Nanobody mutations at the interface with an ATP synthase F subunit

The target is the ATP synthase F subunit from Actinomycetes, or possibly one domain of it: MPGTIAAIGELALLDGFRLAGVVIFTGSTDEEIRRAWTALPPDTAIVILTPRSARALEPALTDPLSPMTVVLPA

The starting design is a 117-residue nanobody: EVQLVESGGGLVQPGRSLTLSCAASGSTISGYNLGWYRQAPGKQRELVAAIFDEFTGYADSVKGRFTISRDNAKNSIYLQMNSLRPEDTALYYCARWESWSSGFRYWGQGTQVTVSS

Structure prediction before any mutation:
Amino acid sequence: MPGTIAAIGELALLDGFRLAGVVIFTGSTDEEIRRAWTALPPDTAIVILTPRSARALEPALTDPLSPMTVVLPA
Amino acid sequence: EVQLVESGGGLVQPGRSLTLSCAASGSTISGYNLGWYRQAPGKQRELVAAIFDEFTGYADSVKGRFTISRDNAKNSIYLQMNSLRPEDTALYYCARWESWSSGFRYWGQGTQVTVSS
Repeated sequence: MPGTIAAIGELALLDGFRLAGVVIFTGSTDEEIRRAWTALPPDTAIVILTPRSARALEPALTDPLSPMTVVLPA
Repeated sequence: EVQLVESGGGLVQPGRSLTLSCAASGSTISGYNLGWYRQAPGKQRELVAAIFDEFTGYADSVKGRFTISRDNAKNSIYLQMNSLRPEDTALYYCARWESWSSGFRYWGQGTQVTVSS
């Protein structure tokens, strides 16, 4: 069973999806997105990313210990 | 030793509001991630809201109804719960963590919220 499912990204795009059971962190700048990433709780299993967030987090996504990620369509 | 103590739970009717408080001792809350989890009977404990500095995250089921806030001077976080529904019935826990990679969280003992007619 997965733990926390989180989403990080722009509010306008995230509001366009039904994200039942997801904890949503909004951010619009690279700094805000990276802070949200570091703030994820230890039980985070899956992180849903907007395309902007995926680009901002690209170096962090190579860490083999990082949570599994899924990128939303543009 | 870090201790988290929740308060403010109770029995309320649907549509009403409650404010939960979590007072921390043994360490400042500044510079840490904090949040509210809840566990309903027969369900897994789930993250409801989280706060780090001014950034917040909310479970989709409570977005627009619940607000997490922090008061560093009182070393406390709060959960304002509006438009309560029976499905919000749960034991609410305060938690503190450093990062997703730490694997460690401090937990409070919980405060019960019951939403019923």

Every structure and every effect on binding described here comes from computation, and none is measured. Numbering runs sequentially along each chain and follows no antibody scheme. Target residues are always labelled as such, and all others belong to the binder.

The nanobody engages through both its loops and its framework. Y58 in CDR2 and framework D60 form backbone hydrogen bonds with target I24 and V22, along a target strand. Nearby, L47 rests on target V23 and P41, A50 meets target F25, and K63 forms a salt bridge with target D15. N33 and F55 lie against a target helix. In CDR3, W97, W100 and R105 line the target loop from L40 to D43, while framework Y37 hydrogen-bonds to target D43. This is the first working design, the standard for each mutant until a better one replaces it.

1. For the mutant carrying F52->Y and G57->A, predicted binding strength shrinks sharply. Both positions lie in CDR2, where F52 grazes target A39 and G57 skims the target strand from V23 to F25. The mutant cannot be placed reliably on the target, and the effects of its two mutations cannot be separated. Neither is kept.

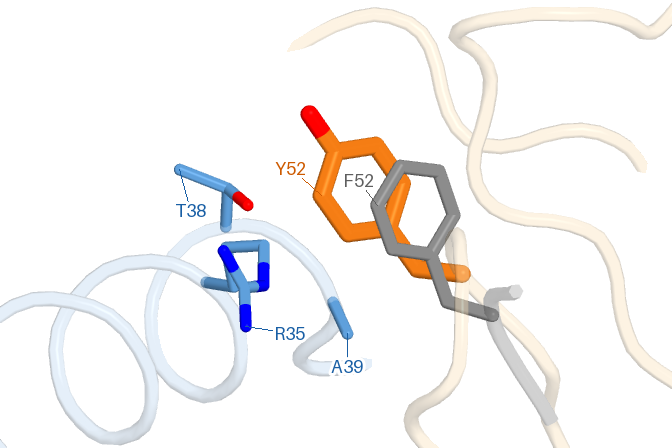
F52->Y is shown with the old side chain in gray, the new one in orange, and target R35, T38 and A39 in blue. Dashes in these pictures mark polar contacts in a single prediction; the text follows the consensus of the predictions, so the two can differ.

2. Per the model, F104->V probably impairs recognition of the target. This CDR3 phenylalanine only brushes target P42, yet with valine the binding arrangement becomes uncertain. So light a contact does not explain the loss, which might instead involve the shape of the loop. F104 stays.

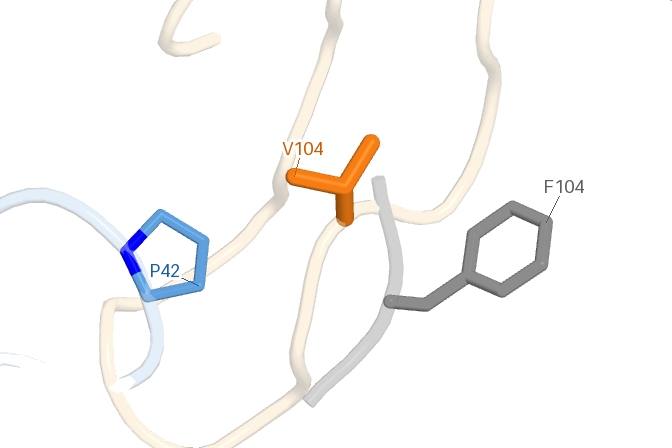
F104->V is shown beside target P42.

3. Introduced into the working design, F55->V produces a predicted gain in binding. In CDR2, the phenylalanine lies against target E32 and R35, whereas valine sits against target R35 and A36, and F52 gains a contact with target T38. A compact hydrophobic side chain may let the loop settle more snugly on the helix. V55 is carried forward.

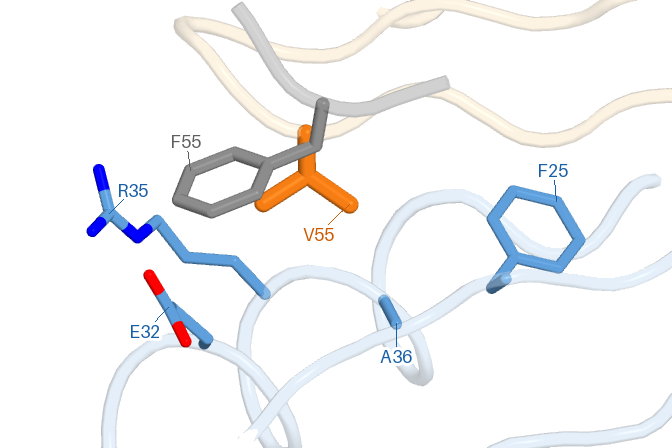
F55->V is shown among target F25, E32, R35 and A36.

4. With G57->R included, the binder is expected to fall far short of the working design. Glycine lies close to target V23, I24 and F25, just beside the backbone pairing made by Y58. The arginine mutant yields no dependable complex, plausibly because this spot has little room for a side chain. G57 stays.

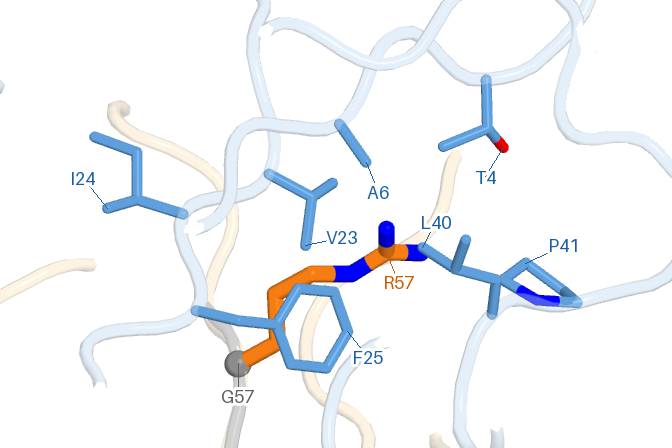
G57->R is overlaid on the working design's pose, near target residues including V23, I24 and F25.

5. For the N33->Q mutant, computed binding strength drops steeply. In the working design, this CDR1 asparagine hydrogen-bonds to the backbone of target T38 and rests on target A39. Glutamine offers the same amide one carbon farther out, but the mutant has no clear placement, suggesting that exact reach matters. N33 is retained.

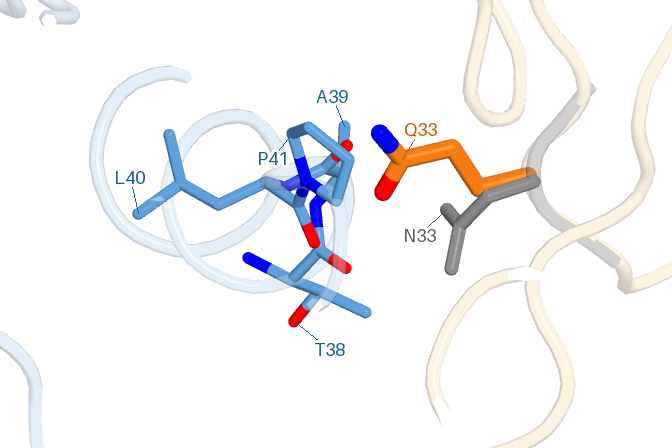
N33->Q is overlaid on the working design's pose, beside target T38, A39, L40 and P41.

6. Per the model, W100->Y together with G103->P probably leaves recognition intact. Tyrosine preserves the tryptophan's packing against target W37, L40 and L65 to P67, along with its backbone bond to target L40. It adds a hydrogen bond to target D63, and S101 now meets target L65. Position 103 just grazes target P42 either way. The extra contacts bring no clear advantage, so the pair is not adopted.

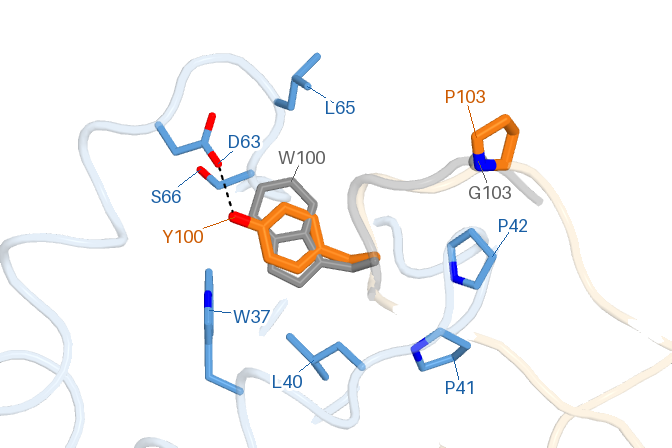
W100->Y and G103->P are shown with target W37, L40 to P42, D63, L65 and S66.

7. Introduced together, V55->Q and S99->Y produce a modelled loss in binding. Glutamine still meets target R35 but trades target A36 for E32, as the original phenylalanine did. In CDR3, tyrosine leans on target T38, where serine only brushed target T38, L40 and P42. Losing the valine's fit is a plausible cause, although either mutation could contribute. Both are dropped.

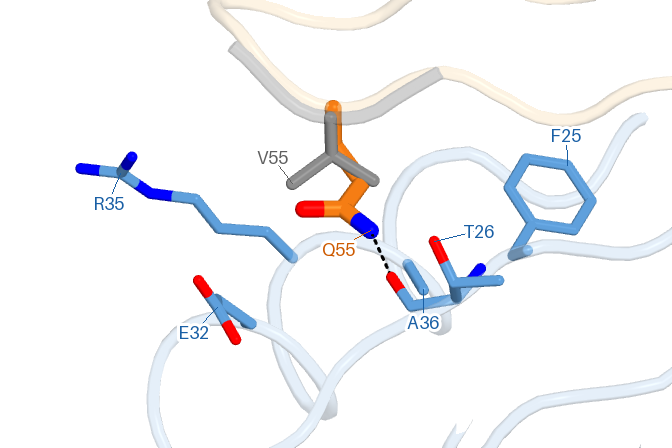
V55->Q is shown with target F25, T26, E32, R35 and A36.

8. With G57->L and W100->I included, the binder is predicted to underperform the working design by a wide margin. No trustworthy complex emerges. Leucine may crowd the target strand that glycine skims, while isoleucine may cover less of the target patch formed by W37, L40 and L65 to P67 than an aromatic ring does. Their shares are unknown, and neither is kept.

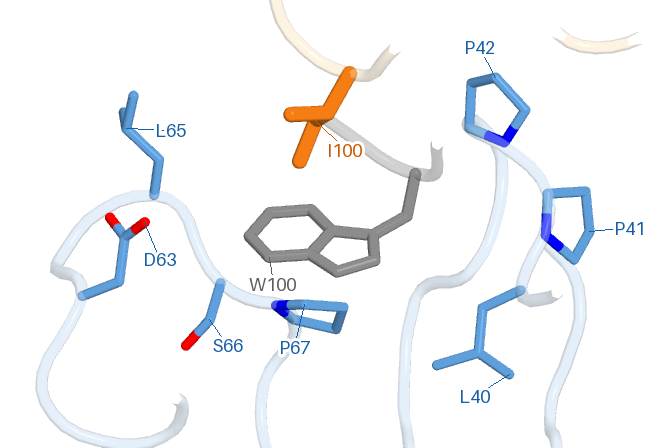
W100->I is overlaid on the working design's pose, near target L40 to P42, D63 and L65 to P67.

9. For the mutant combining V55->N and S99->W, predicted binding weakens greatly. A polar amide replaces the valine resting on target R35 and A36, and a bulky ring replaces a serine that hardly reaches the target. The mutant's position is too uncertain to read new contacts or assign a cause. V55 and S99 remain.

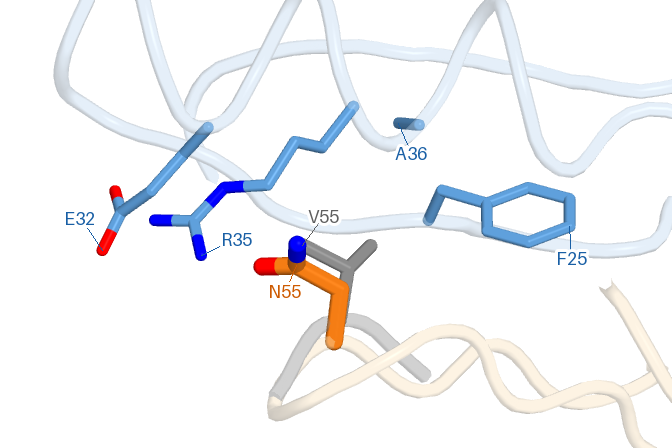
V55->N is overlaid on the working design's pose, beside target F25, E32, R35 and A36.

10. According to the model, V55->Y probably impairs recognition. Tyrosine contacts target E32 and R35 and gives up target A36. F52 also loses its contact with target T38, and E54 its salt bridge with target R35. This single mutation supports the inference that a large ring at position 55 hinders the seating of CDR2 on the helix. Valine stays.

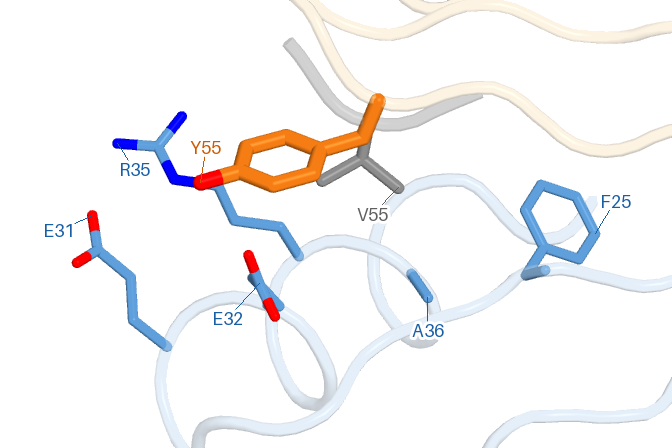
V55->Y is shown with target F25, E31, E32, R35 and A36.

11. Introduced into the working design, D53->S produces a large predicted loss in binding. This CDR2 aspartate makes only glancing contact with target R35, yet the serine mutant finds no convincing placement. Attraction to the positive arginine or support for the loop's shape may matter, but the contacts do not settle the question. D53 is retained.

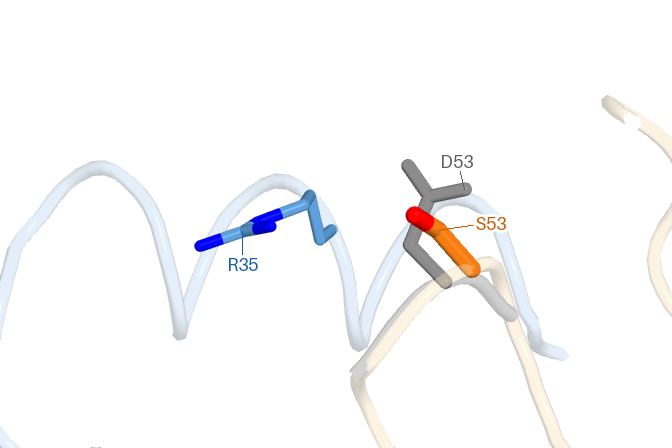
D53->S is overlaid on the working design's pose, next to target R35.

12. With E54->G and R105->M included, the binder is expected to outbind the working design. Glycine gives up the salt bridge to target R35 and makes no lasting contact. Methionine stays against target P42 but loses the arginine's packing and salt bridge with target D43. Meanwhile, D53 gains packing against target R35, and Y37 against target D43. Exposed salt bridges often contribute little, so the neighbors' closer fit may outweigh them. Both mutations are carried forward, with neither credited alone.

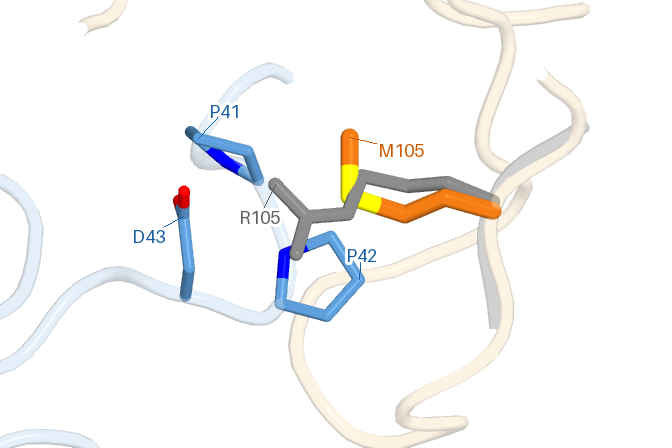
R105->M is shown beside target P41, P42 and D43.

13. For the W97->F mutant, modelled binding strength shrinks. The CDR3 tryptophan lies along target A39 to P42 and hydrogen-bonds to the backbone of target A39 and L40. Phenylalanine, which lacks the ring NH, retains only the packing on target P41 and P42. A new contact between D60 and target A20 apparently fails to compensate. W97 stays.

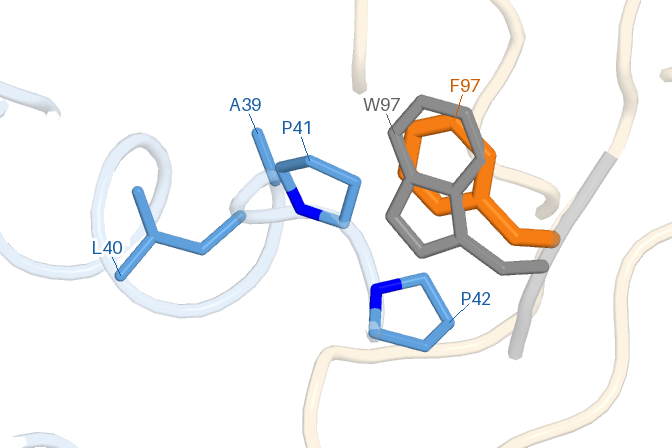
W97->F is shown with target A39, L40, P41 and P42.

14. Per the model, F104->M probably leaves recognition intact. Methionine brushes target P42 as phenylalanine does, and framework Q44 loses its contact with target P2 at no evident cost. Set against the earlier valine mutant, this suggests that a longer side chain, unbranched near the backbone, suits the position. The working design keeps F104.

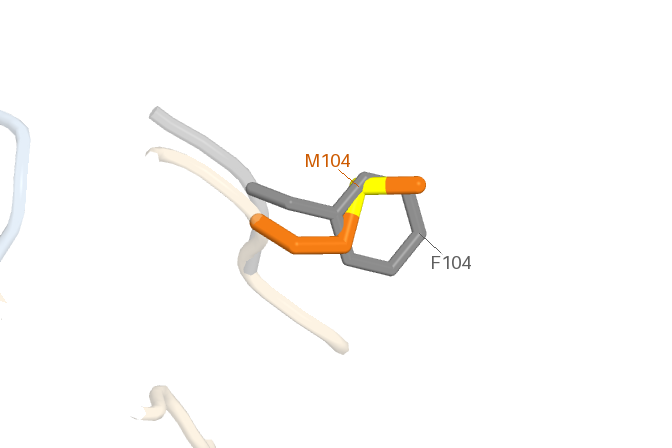
F104->M is shown with no target residue close enough to be drawn.

15. Introduced into the working design, S102->I produces no net change in predicted binding. The CDR3 serine scarcely reaches target P42, and isoleucine makes no consistent target contact. Added hydrophobic surface presumably offers little when it has nothing to bury against. The mutation is not adopted.

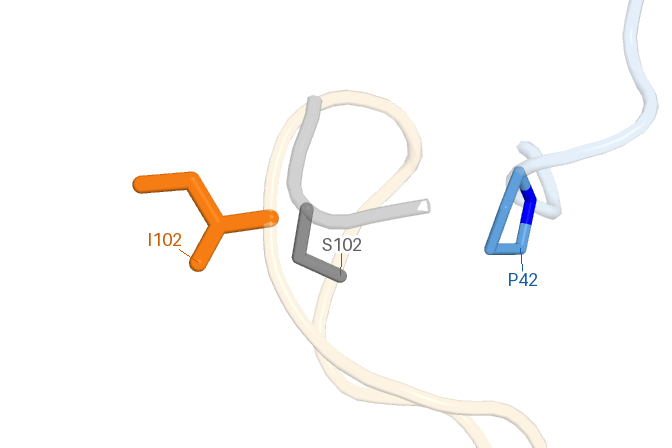
S102->I is shown near target P42.

16. With D53->W and Y58->L included, the binder is predicted to trail far behind the working design. By now D53 both rests on target R35 and forms a salt bridge with it, which tryptophan cannot do. Y58 bonds to target I24 through its backbone, though its ring might help position that segment. The mutant gives no reliable structure, the two effects cannot be untangled, and both mutations are dropped.

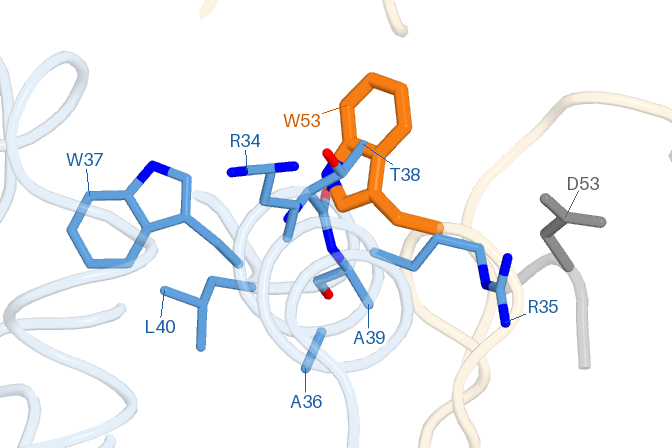
D53->W is overlaid on the working design's pose, along target R34 to L40.

17. For the S102->T mutant, computed binding strength persists at about the same level. The serine's faint contact with target P42 gives way to no stable contact. As with isoleucine, the result suggests that this side chain contributes little to the interface. S102 remains.

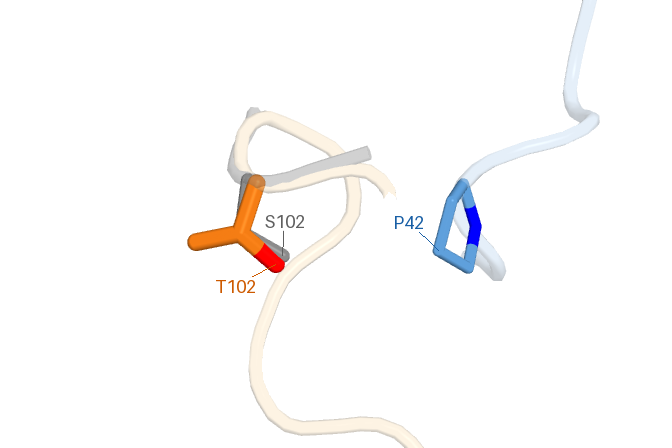
S102->T is shown near target P42.

18. Per the model, F104->P with M105->Q probably impairs recognition severely. Proline presses on target P42 more than phenylalanine did, but glutamine loses the methionine's hold on that residue. Y37 also loses its hydrogen bond and packing with target D43, and D60 no longer rests on target I24. These distant losses suggest a shift in how the binder sits, which either mutation could cause. Neither is kept.

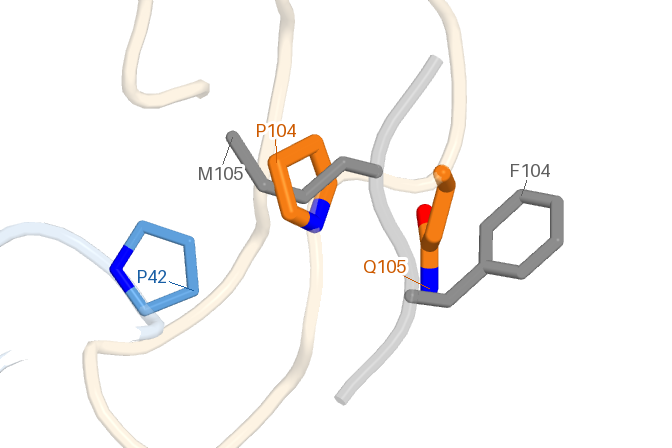
F104->P and M105->Q are shown near target P42, with the previous binder overlaid on the mutant's pose.

19. Introduced into the working design, F52->G produces a predicted gain in binding. Phenylalanine lies against target R35, T38 and A39, whereas glycine merely grazes target A39, and D53 also loses its packing on target R35. The contacts therefore do not explain the gain, although removing the ring may relieve crowding or let CDR2 relax. G52 is carried forward.

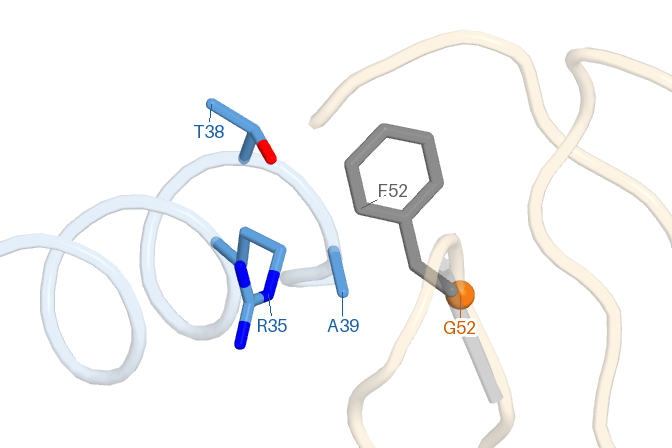
F52->G is shown with target R35, T38 and A39.

The best design of the series combines F52->G, E54->G, F55->V and R105->M. Its interface is modelled with confidence, and it is predicted to bind far better than the start.

Its sequence is: EVQLVESGGGLVQPGRSLTLSCAASGSTISGYNLGWYRQAPGKQRELVAAIGDGVTGYADSVKGRFTISRDNAKNSIYLQMNSLRPEDTALYYCARWESWSSGFMYWGQGTQVTVSS

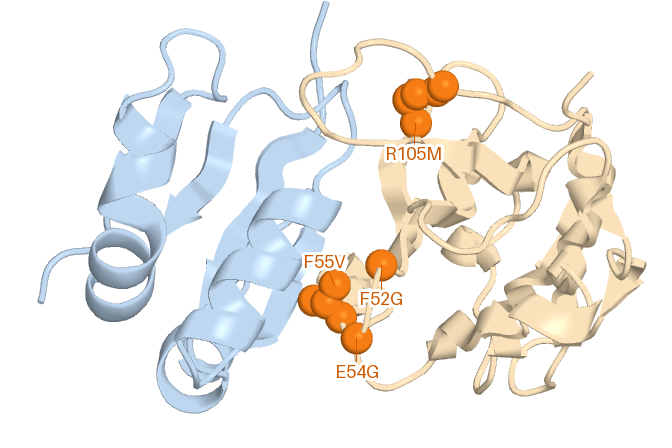
The whole final complex is shown with the target in pale blue, the binder in pale orange, and the side chains that differ from the start as orange spheres.

Against this target, the predictions favor a compact CDR2. Facing the target helix, they prefer glycine at 52, aspartate at 53 beside target R35, and a small hydrophobic valine at 55 on target R35 and A36. Glycine at 54 is favored jointly with M105, and in CDR1 the short amide of N33 reaches the backbone of target T38. Along the target strand, the favored arrangement keeps G57 and the backbone bonds of Y58 and D60, flanked by packing from L47 and A50 and by salt bridges from D60 and K63 to target R18 and D15.

Along the target loop from L40 to D43, the predictions favor tryptophan at 97 for both packing and hydrogen bonding, an aromatic ring at 100 reaching target L65 to P67, and methionine at 105 on target P42, with Y37 holding target D43. Phenylalanine or methionine serves at 104, and position 102 tolerates both replacements tried. The predictions argue against side chains at 57, aromatic rings at 55, a longer amide at 33, loss of the aspartate at 53, and valine at 104. Polar amides at 55 or 105 and proline at 104 also look unfavorable, though they appear only in double mutants.